# Reading a minibinder interface, variant by variant

The target is a HipA-like C-terminal domain-containing protein from Streptococcus.

Target sequence: MKKELAEIGFSEAELDSIFARLFEIDRLTLNVDRHWNNFGIIFSKDEPPYLLTLFDFGYSLGVTFPRTMPTHVAIRKSKAMTVSKSFDKQCELAGTFSFDIQDSFIEFLKNRKTREAHIFLSRINKYYN

Starting binder sequence: HRRRRWRYRAAILLPPASAPDLEAILYFTVESDGDDNEMDEEEEEEAEFYRRVAEFIRRALQQ

Folding the sequences together gives this model.
Amino acid sequence: MKKELAEIGFSEAELDSIFARLFEIDRLTLNVDRHWNNFGIIFSKDEPPYLLTLFDFGYSLGVTFPRTMPTHVAIRKSKAMTVSKSFDKQCELAGTFSFDIQDSFIEFLKNRKTREAHIFLSRINKYYN
Amino acid sequence: HRRRRWRYRAAILLPPASAPDLEAILYFTVESDGDDNEMDEEEEEEAEFYRRVAEFIRRALQQ
Repeated sequence: MKKELAEIGFSEAELDSIFARLFEIDRLTLNVDRHWNNFGIIFSKDEPPYLLTLFDFGYSLGVTFPRTMPTHVAIRKSKAMTVSKSFDKQCELAGTFSFDIQDSFIEFLKNRKTREAHIFLSRINKYYN
Repeated sequence: HRRRRWRYRAAILLPPASAPDLEAILYFTVESDGDDNEMDEEEEEEAEFYRRVAEFIRRALQQ
């Protein structure tokens, strides 16, 4: 994939930046379904190509686990799949990236009582506190 | 307890560095079961949550 993207005009630095951001999002959201079929490319004659990616929230934030499963167990059982089973290892291999997370989004998560929101908040606190 | 297929997805465009201002979210979808003409309050709250998550991802990818 990375080699093929370089052949169509993405530089190595662009690819590293893209995957660093995607893998950071995946470890914040506990995305367990980032396989290589989640990417597409939009070609244009007048512009550089764009990378299209799909986020399927049905495979993130522990939603595949039974509703009675505790939050910390759902976190522990979530595994990455793209280049490692470890979300931390994927981020390490792609390079570090940190997002600027809006306080309003953090407050939005704090005010919800669903397991999905609690998982997301727990991930943000783990990596951004 | 069945997983909701196809209900919460975002397709996000990742422009090259030369076009960083492109709005990244192409769509956000919530599929109903076909018999639901109106979402109840719980479904509306869930859809809003994933809409906000998709917006978070869009903003993160545009940084």

All structures and binding outcomes here are computed predictions, not experimental measurements.

## 1. E45D, R59K

With E45D and R59K in its helix, does the binder hold on as well as before? Yes, about as well, the prediction says. Asp45 adds a salt bridge to target Arg112, while Lys59 loses arginine's hydrogen bond to target Gln102. These changes may offset each other. The starting design remains the incumbent, the best so far.

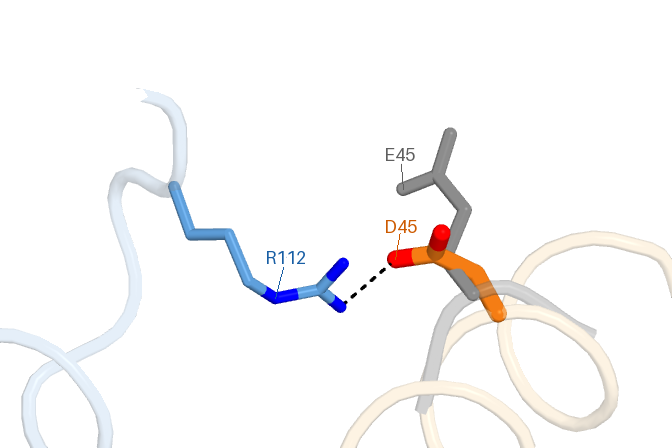
E45D beside target Arg112, with the old side chain gray, the new one orange and target residues blue. Dashes in these pictures mark polar contacts in a single prediction; only those that persist from model to model count as bonds in the text.

## 2. S18D, R52K

Would S18D and R52K give a firmer hold? No, a far weaker one is predicted, with no reliable placement. In the incumbent, loop residue Ser18 grazes target Pro48, and helical Arg52 rests against target Phe108. Lysine lacks arginine's flat end, which suits aromatic rings, but either replacement could be responsible.

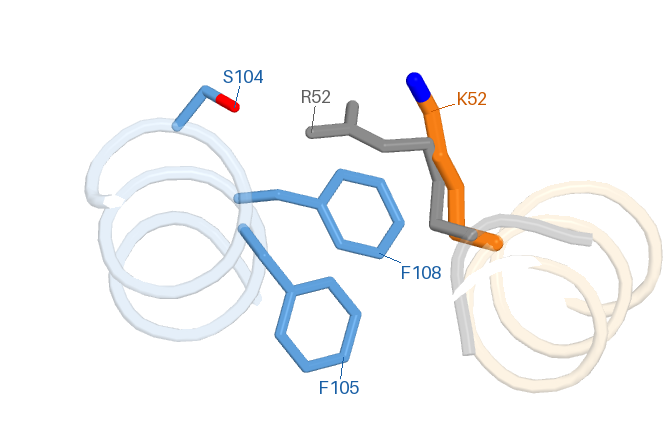
R52K near target Ser104, Phe105 and Phe108.

## 3. E46M, E48L, F56Y, R59F

Would you keep the helix replacements E46M, E48L, F56Y and R59F? Drop them: predicted binding suffers badly, and the pose is uncertain. The incumbent's Phe56 sits among target Ile101, Phe105 and Phe120, an oily pocket that may reject tyrosine's hydroxyl. Phenylalanine at 59 also cannot reproduce the hydrogen bond to target Gln102.

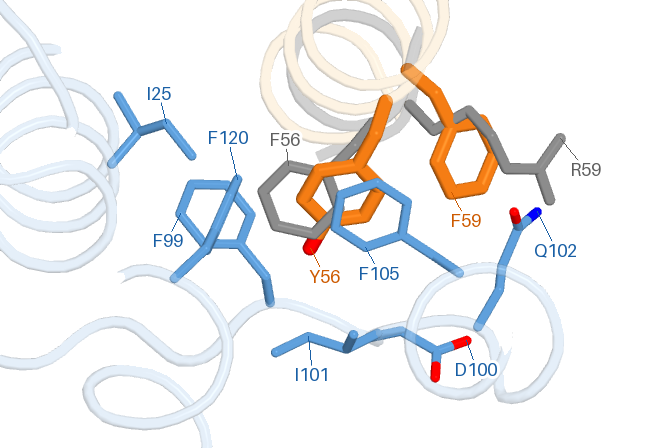
F56Y and R59F amid target Ile101, Gln102, Phe105 and Phe120.

## 4. A11F, I12D, P16L, L22F

Do A11F, I12D, P16L and L22F leave the target more firmly bound? No, far less firmly in the model, which finds no convincing arrangement. Ile12 belongs to the binder's first strand and pairs with target Thr53; aspartate is a poor strand former. In the following loop, Pro16 and Leu22 both lean on target Tyr50, so several supports may be disturbed together.

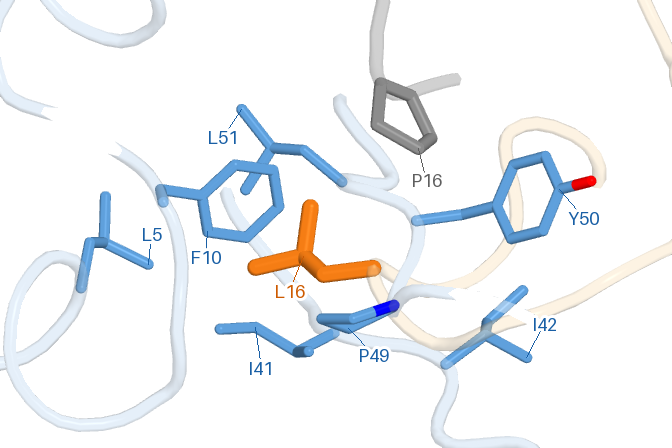
P16L, overlaid on the incumbent's pose, near target Phe10, Pro49 and Tyr50.

## 5. R3T, Y50F

Do R3T and Y50F disrupt association? No, predicted association is essentially unaffected. Binder position 3 has no lasting target contact either way. In the helix, Phe50 meets target Phe57 as tyrosine does, suggesting that the hydroxyl is dispensable. The incumbent stays.

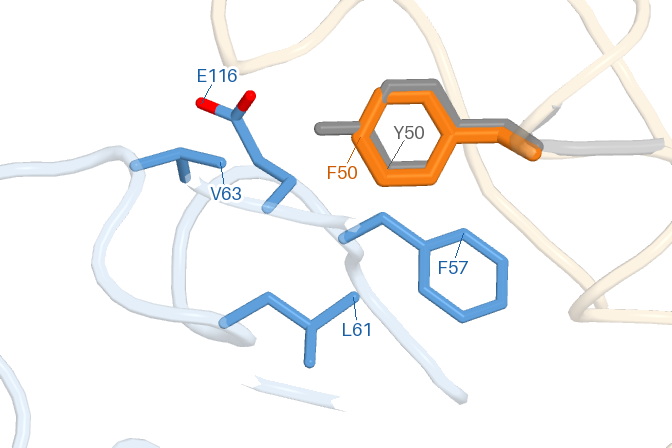
Y50F near target Phe57, Leu61 and Val63.

## 6. R3G, R52M, A54K, A60S

Is binding preserved, improved or reduced after R3G, R52M, A54K and A60S? Greatly reduced in the prediction, with no dependable pose. The incumbent's helix sets Arg52 against target Phe108, Ala54 against target Phe57 and Ala60 against target Phe99. A long, charged lysine or a polar serine may suit these nonpolar contacts poorly.

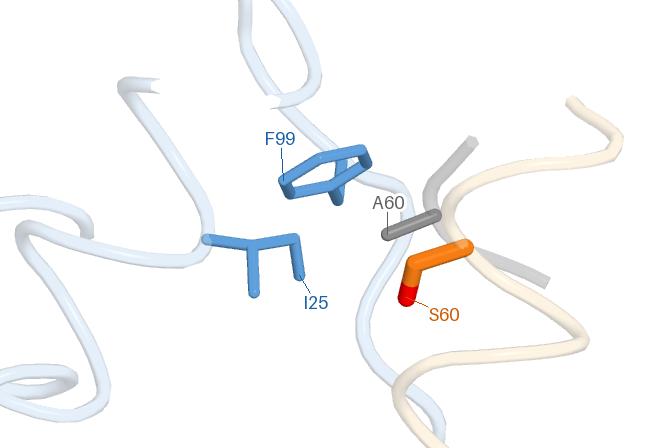
A60S beside target Ile25 and Phe99.

## 7. L22R, A47I

Does the variant with L22R and A47I hold on as well as the incumbent? Yes, and far better, by prediction. Loop residue Arg22 retains leucine's packing on target Tyr50, while adding a salt bridge to target Glu47 and a hydrogen bond to the backbone of target Pro48. Binder position 47 makes no persistent target contact before or after. Arginine is the likelier contributor, though untested alone, and this variant becomes the incumbent.

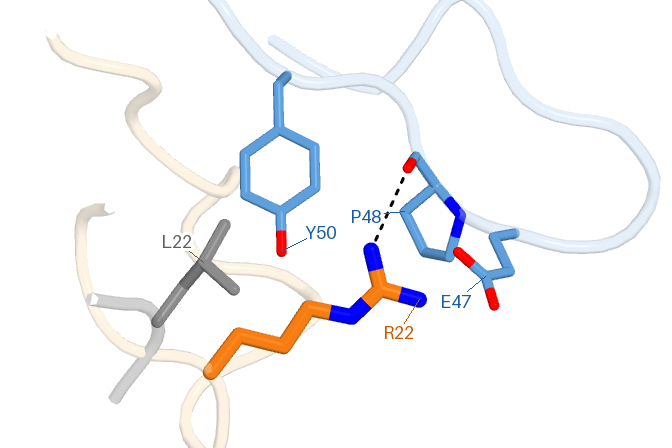
L22R with target Glu47, Pro48 and Tyr50.

## 8. E45L, I57A

Would E45L and I57A in the helix tighten the hold? No, the computed hold is about the same. Leu45 keeps the hydrogen bond to target Arg112, which uses the binder's backbone. The smaller Ala57 still reaches target Ile25 and Phe55 but loses target Phe57, while binder Arg52 gains contact with target Phe105. Neither replacement is adopted here.

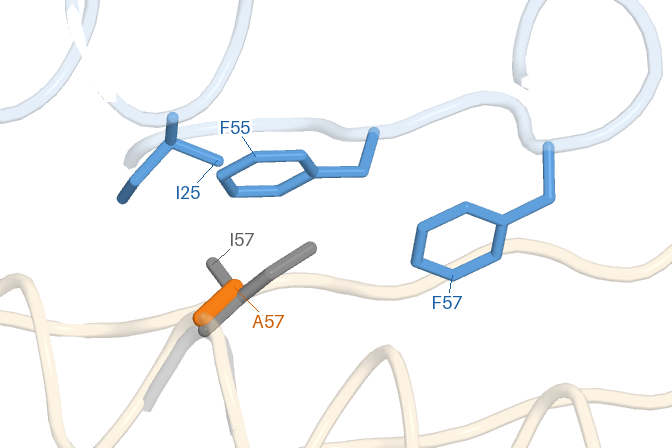
I57A facing target Ile25, Phe55 and Phe57.

## 9. F28V, E45D, V53Q, L61Y

Are F28V, E45D, V53Q and L61Y worth keeping? No, predicted binding falls steeply. Val28, in the second strand, loses phenylalanine's contact with target Phe57. In the helix, Tyr61 loses leucine's contacts with target Phe55 and Arg21, and Gln53 puts a polar group against target Phe57 and Phe120. Poorer nonpolar packing may outweigh the new polar bonds, including Asp45's salt bridge to target Arg112.

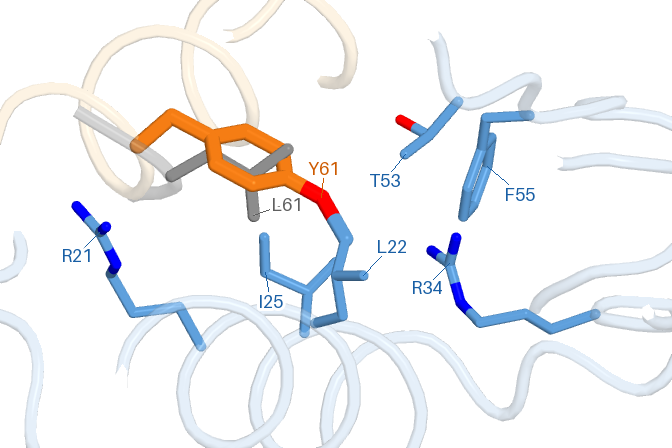
L61Y near target Arg21, Leu22, Ile25 and Phe55.

## 10. V30A, M39F, E45L, Y50F

Is the target held more firmly with V30A, M39F, E45L and Y50F? No, about as firmly, the model suggests. Binder positions 30 and 39 have no sustained target contact. Leu45 preserves the backbone bond to target Arg112, and Phe50 the packing on target Phe57. With the interface little altered, the incumbent stands.

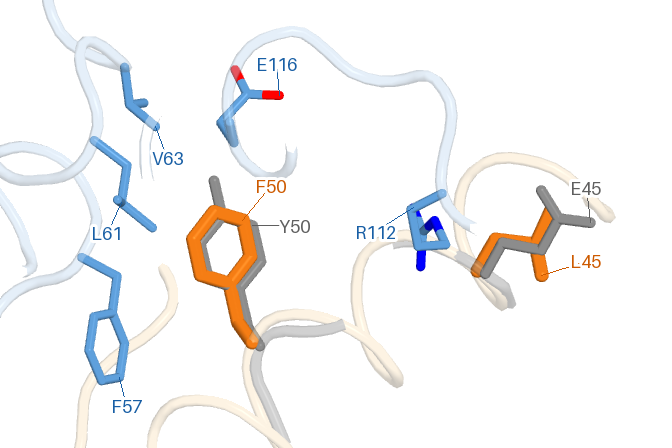
Y50F and E45L near target Phe57, Leu61 and Arg112.

## 11. R9M, I12L, F28H, A54L

Do R9M, I12L, F28H and A54L disrupt association? Yes, severely, according to the prediction. In the first strand, Met9 cannot form arginine's salt bridge to target Asp56, and Leu12 stays paired with target Thr53 but loses target Phe55. His28 and the unchanged Ala10 lose contact with target Phe57, although the bulkier Leu54 still touches it. Loosened packing around these two target rings is a plausible cause.

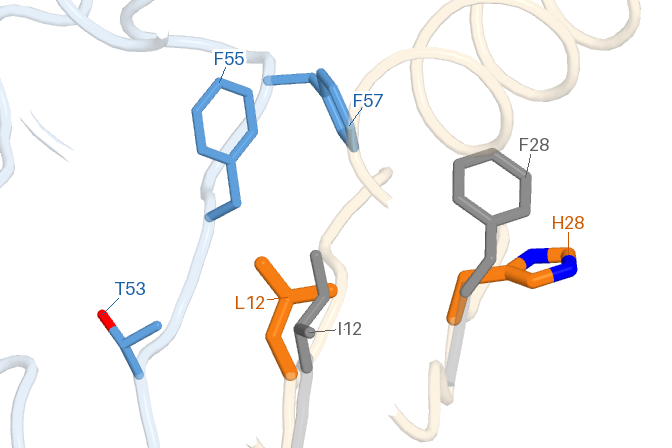
I12L and F28H near target Thr53, Phe55 and Phe57.

## 12. R22K, V53L, A60V, Q63R

What happens to binding with R22K, V53L, A60V and Q63R? It is predicted to be roughly preserved. Lys22 keeps only the salt bridge to target Glu47, hinting that charge matters most there. Leu53 and Val60 retain their nonpolar partners. Terminal Arg63 gives up glutamine's contacts with target Phe99 and Asp100, at no evident net cost. The incumbent is unchanged.

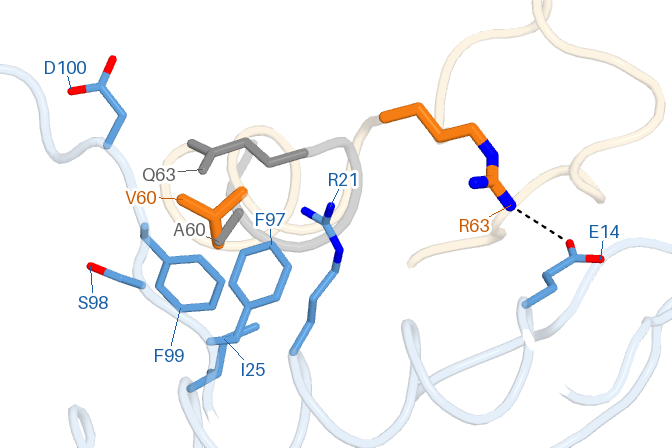
Q63R and A60V near target Ile25, Phe99 and Asp100.

## 13. A11Q, L13Y

With A11Q and L13Y in its first strand, does the binder hold on as well? Yes, about equally in the prediction. Gln11 reaches target Leu54, which alanine only brushes, and Tyr13 covers target Ile42, Tyr50 and Leu52 as leucine does. This face seems to tolerate larger side chains, but the incumbent remains.

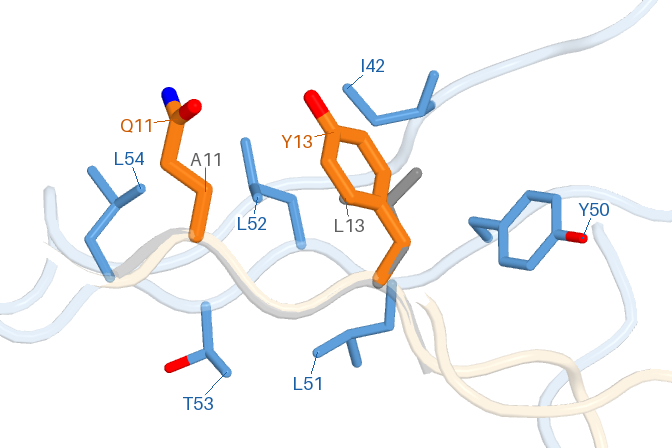
L13Y and A11Q along target Ile42, Tyr50, Leu52 and Leu54.

## 14. V30A, G34D, E45L, I57A

Would V30A, G34D, E45L and I57A give a firmer hold? Yes, a firmer one is predicted, and this variant becomes the incumbent. Ala57 again loses target Phe57 as binder Arg52 gains target Phe105. Leu45 now only skims target Arg112, and the salt bridge to target Asp56 passes from binder Arg9 to Arg7.

The contacts do not explain the gain. Only G34D is absent from earlier neutral variants, but this loop position has no steady target contact, and the combination may be what matters.

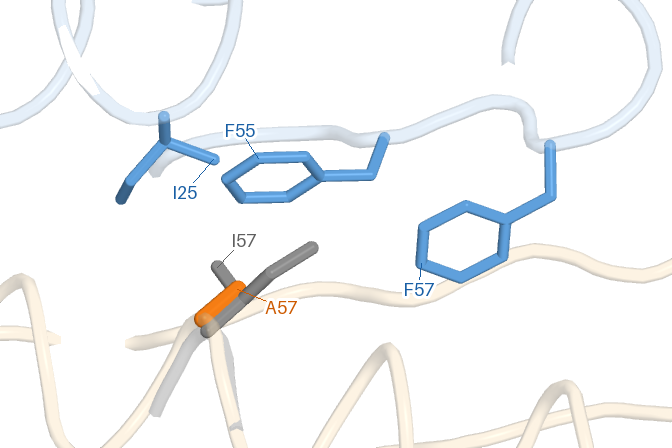
I57A against target Ile25, Phe55 and Phe57.

## 15. A11I, F28L, E48M, L61A

Would you keep A11I, F28L, E48M and L61A? Drop them, as modelled binding weakens sharply. Ala61 keeps its backbone bond to target Arg21 but loses leucine's packing on target Arg21, Leu22, Ile25 and Phe55. That vacated space is the likeliest cause, since binder positions 28 and 48 remain marginal and Ile11 gains contact with target Leu52.

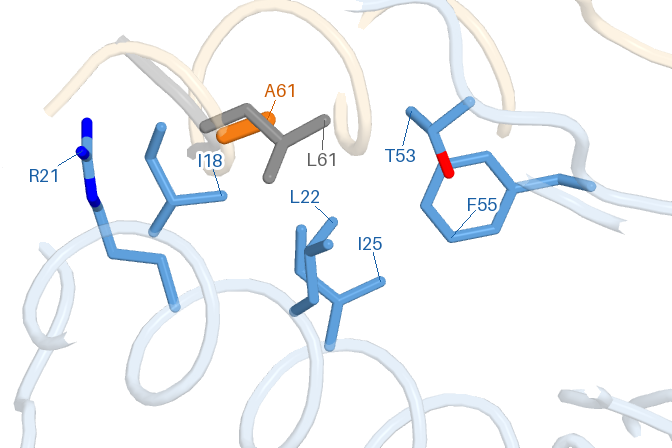
L61A near target Arg21, Leu22, Ile25 and Phe55.

## 16. A11G, L13G, R22A, R51E

Do A11G, L13G, R22A and R51E leave the target more firmly bound? No, much less firmly by prediction, and the placement is unreliable. Two glycines may make the first strand too flexible, and one removes the side chain covering target Ile42, Tyr50 and Leu52. Ala22 also lacks the charge to pair with target Glu47.

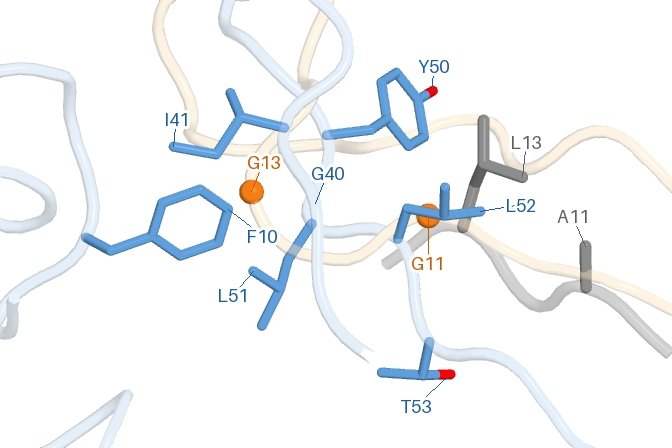
L13G and A11G, overlaid on the incumbent's pose, beside target Tyr50, Leu52 and Thr53.

## 17. A17V, R22L, E23K, A54P

Do A17V, R22L, E23K and A54P disrupt association? Yes, a large loss is predicted, with no trustworthy pose. Leu22 forgoes the salt bridge to target Glu47, though the starting design adopts a pose with leucine there. Proline at 54 may add further damage by kinking the helix where it meets target Phe57.

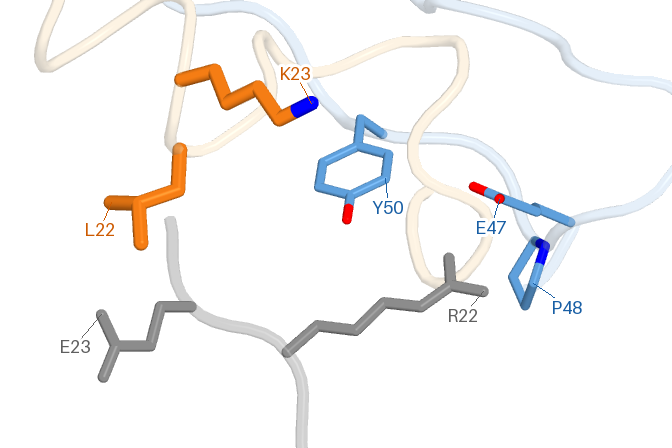
R22L and E23K, overlaid on the incumbent's pose, near target Glu47, Pro48 and Tyr50.

## 18. R9E, L14K, E42D, Q62N

How does binding fare after R9E, L14K, E42D and Q62N? The prediction is far worse, with no clear binding arrangement. Both strand replacements look chemically unfavorable: Glu9 brings negative charge toward target Asp56, and Lys14 puts a charge where leucine meets target Ile18. Binder helix positions 42 and 62 have little or no target contact in the incumbent.

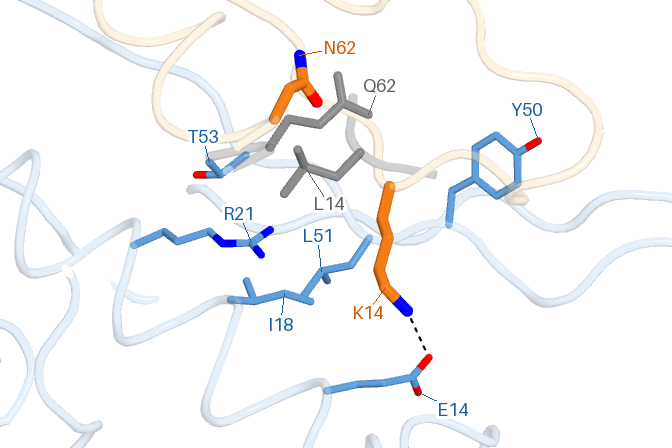
L14K and Q62N near target Glu14, Ile18, Arg21 and Leu51.

## What this target wants

The best design is variant 14, carrying L22R, V30A, G34D, E45L, A47I and I57A. Its interface is confidently modelled, and its predicted binding is far better than the starting design's.

Final binder sequence: HRRRRWRYRAAILLPPASAPDREAILYFTAESDDDDNEMDEEEELEIEFYRRVAEFARRALQQ

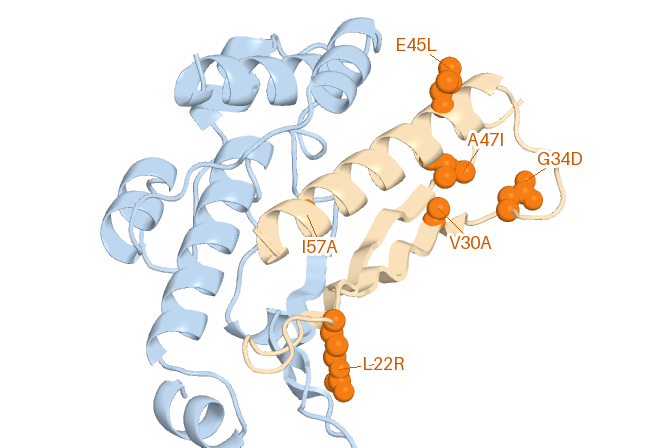
The final complex, with the target pale blue, the binder pale orange and side chains that differ from the start as orange spheres.

The predictions favor a binder strand whose Tyr8, Ala10, Ile12 and Leu14 pair backbones with target Phe57, Phe55, Thr53 and Leu51. They favor a large, uncharged side chain at binder position 13, and positive charge both near target Asp56 and at binder position 22, facing target Glu47.

On the binder's helix, they favor aromatic rings at 49, 50 and 56, nonpolar side chains at 53 and 60, alanine at 54 and leucine at 61. Alanine suffices at 57, and position 45 is permissive.

Variants with glycine or aspartate in the pairing strand, proline in the helix, charges on nonpolar patches, or replacements of binder Phe28, Arg52 or Leu61 are predicted to fare poorly. These warnings are inferences, since each replacement comes with others.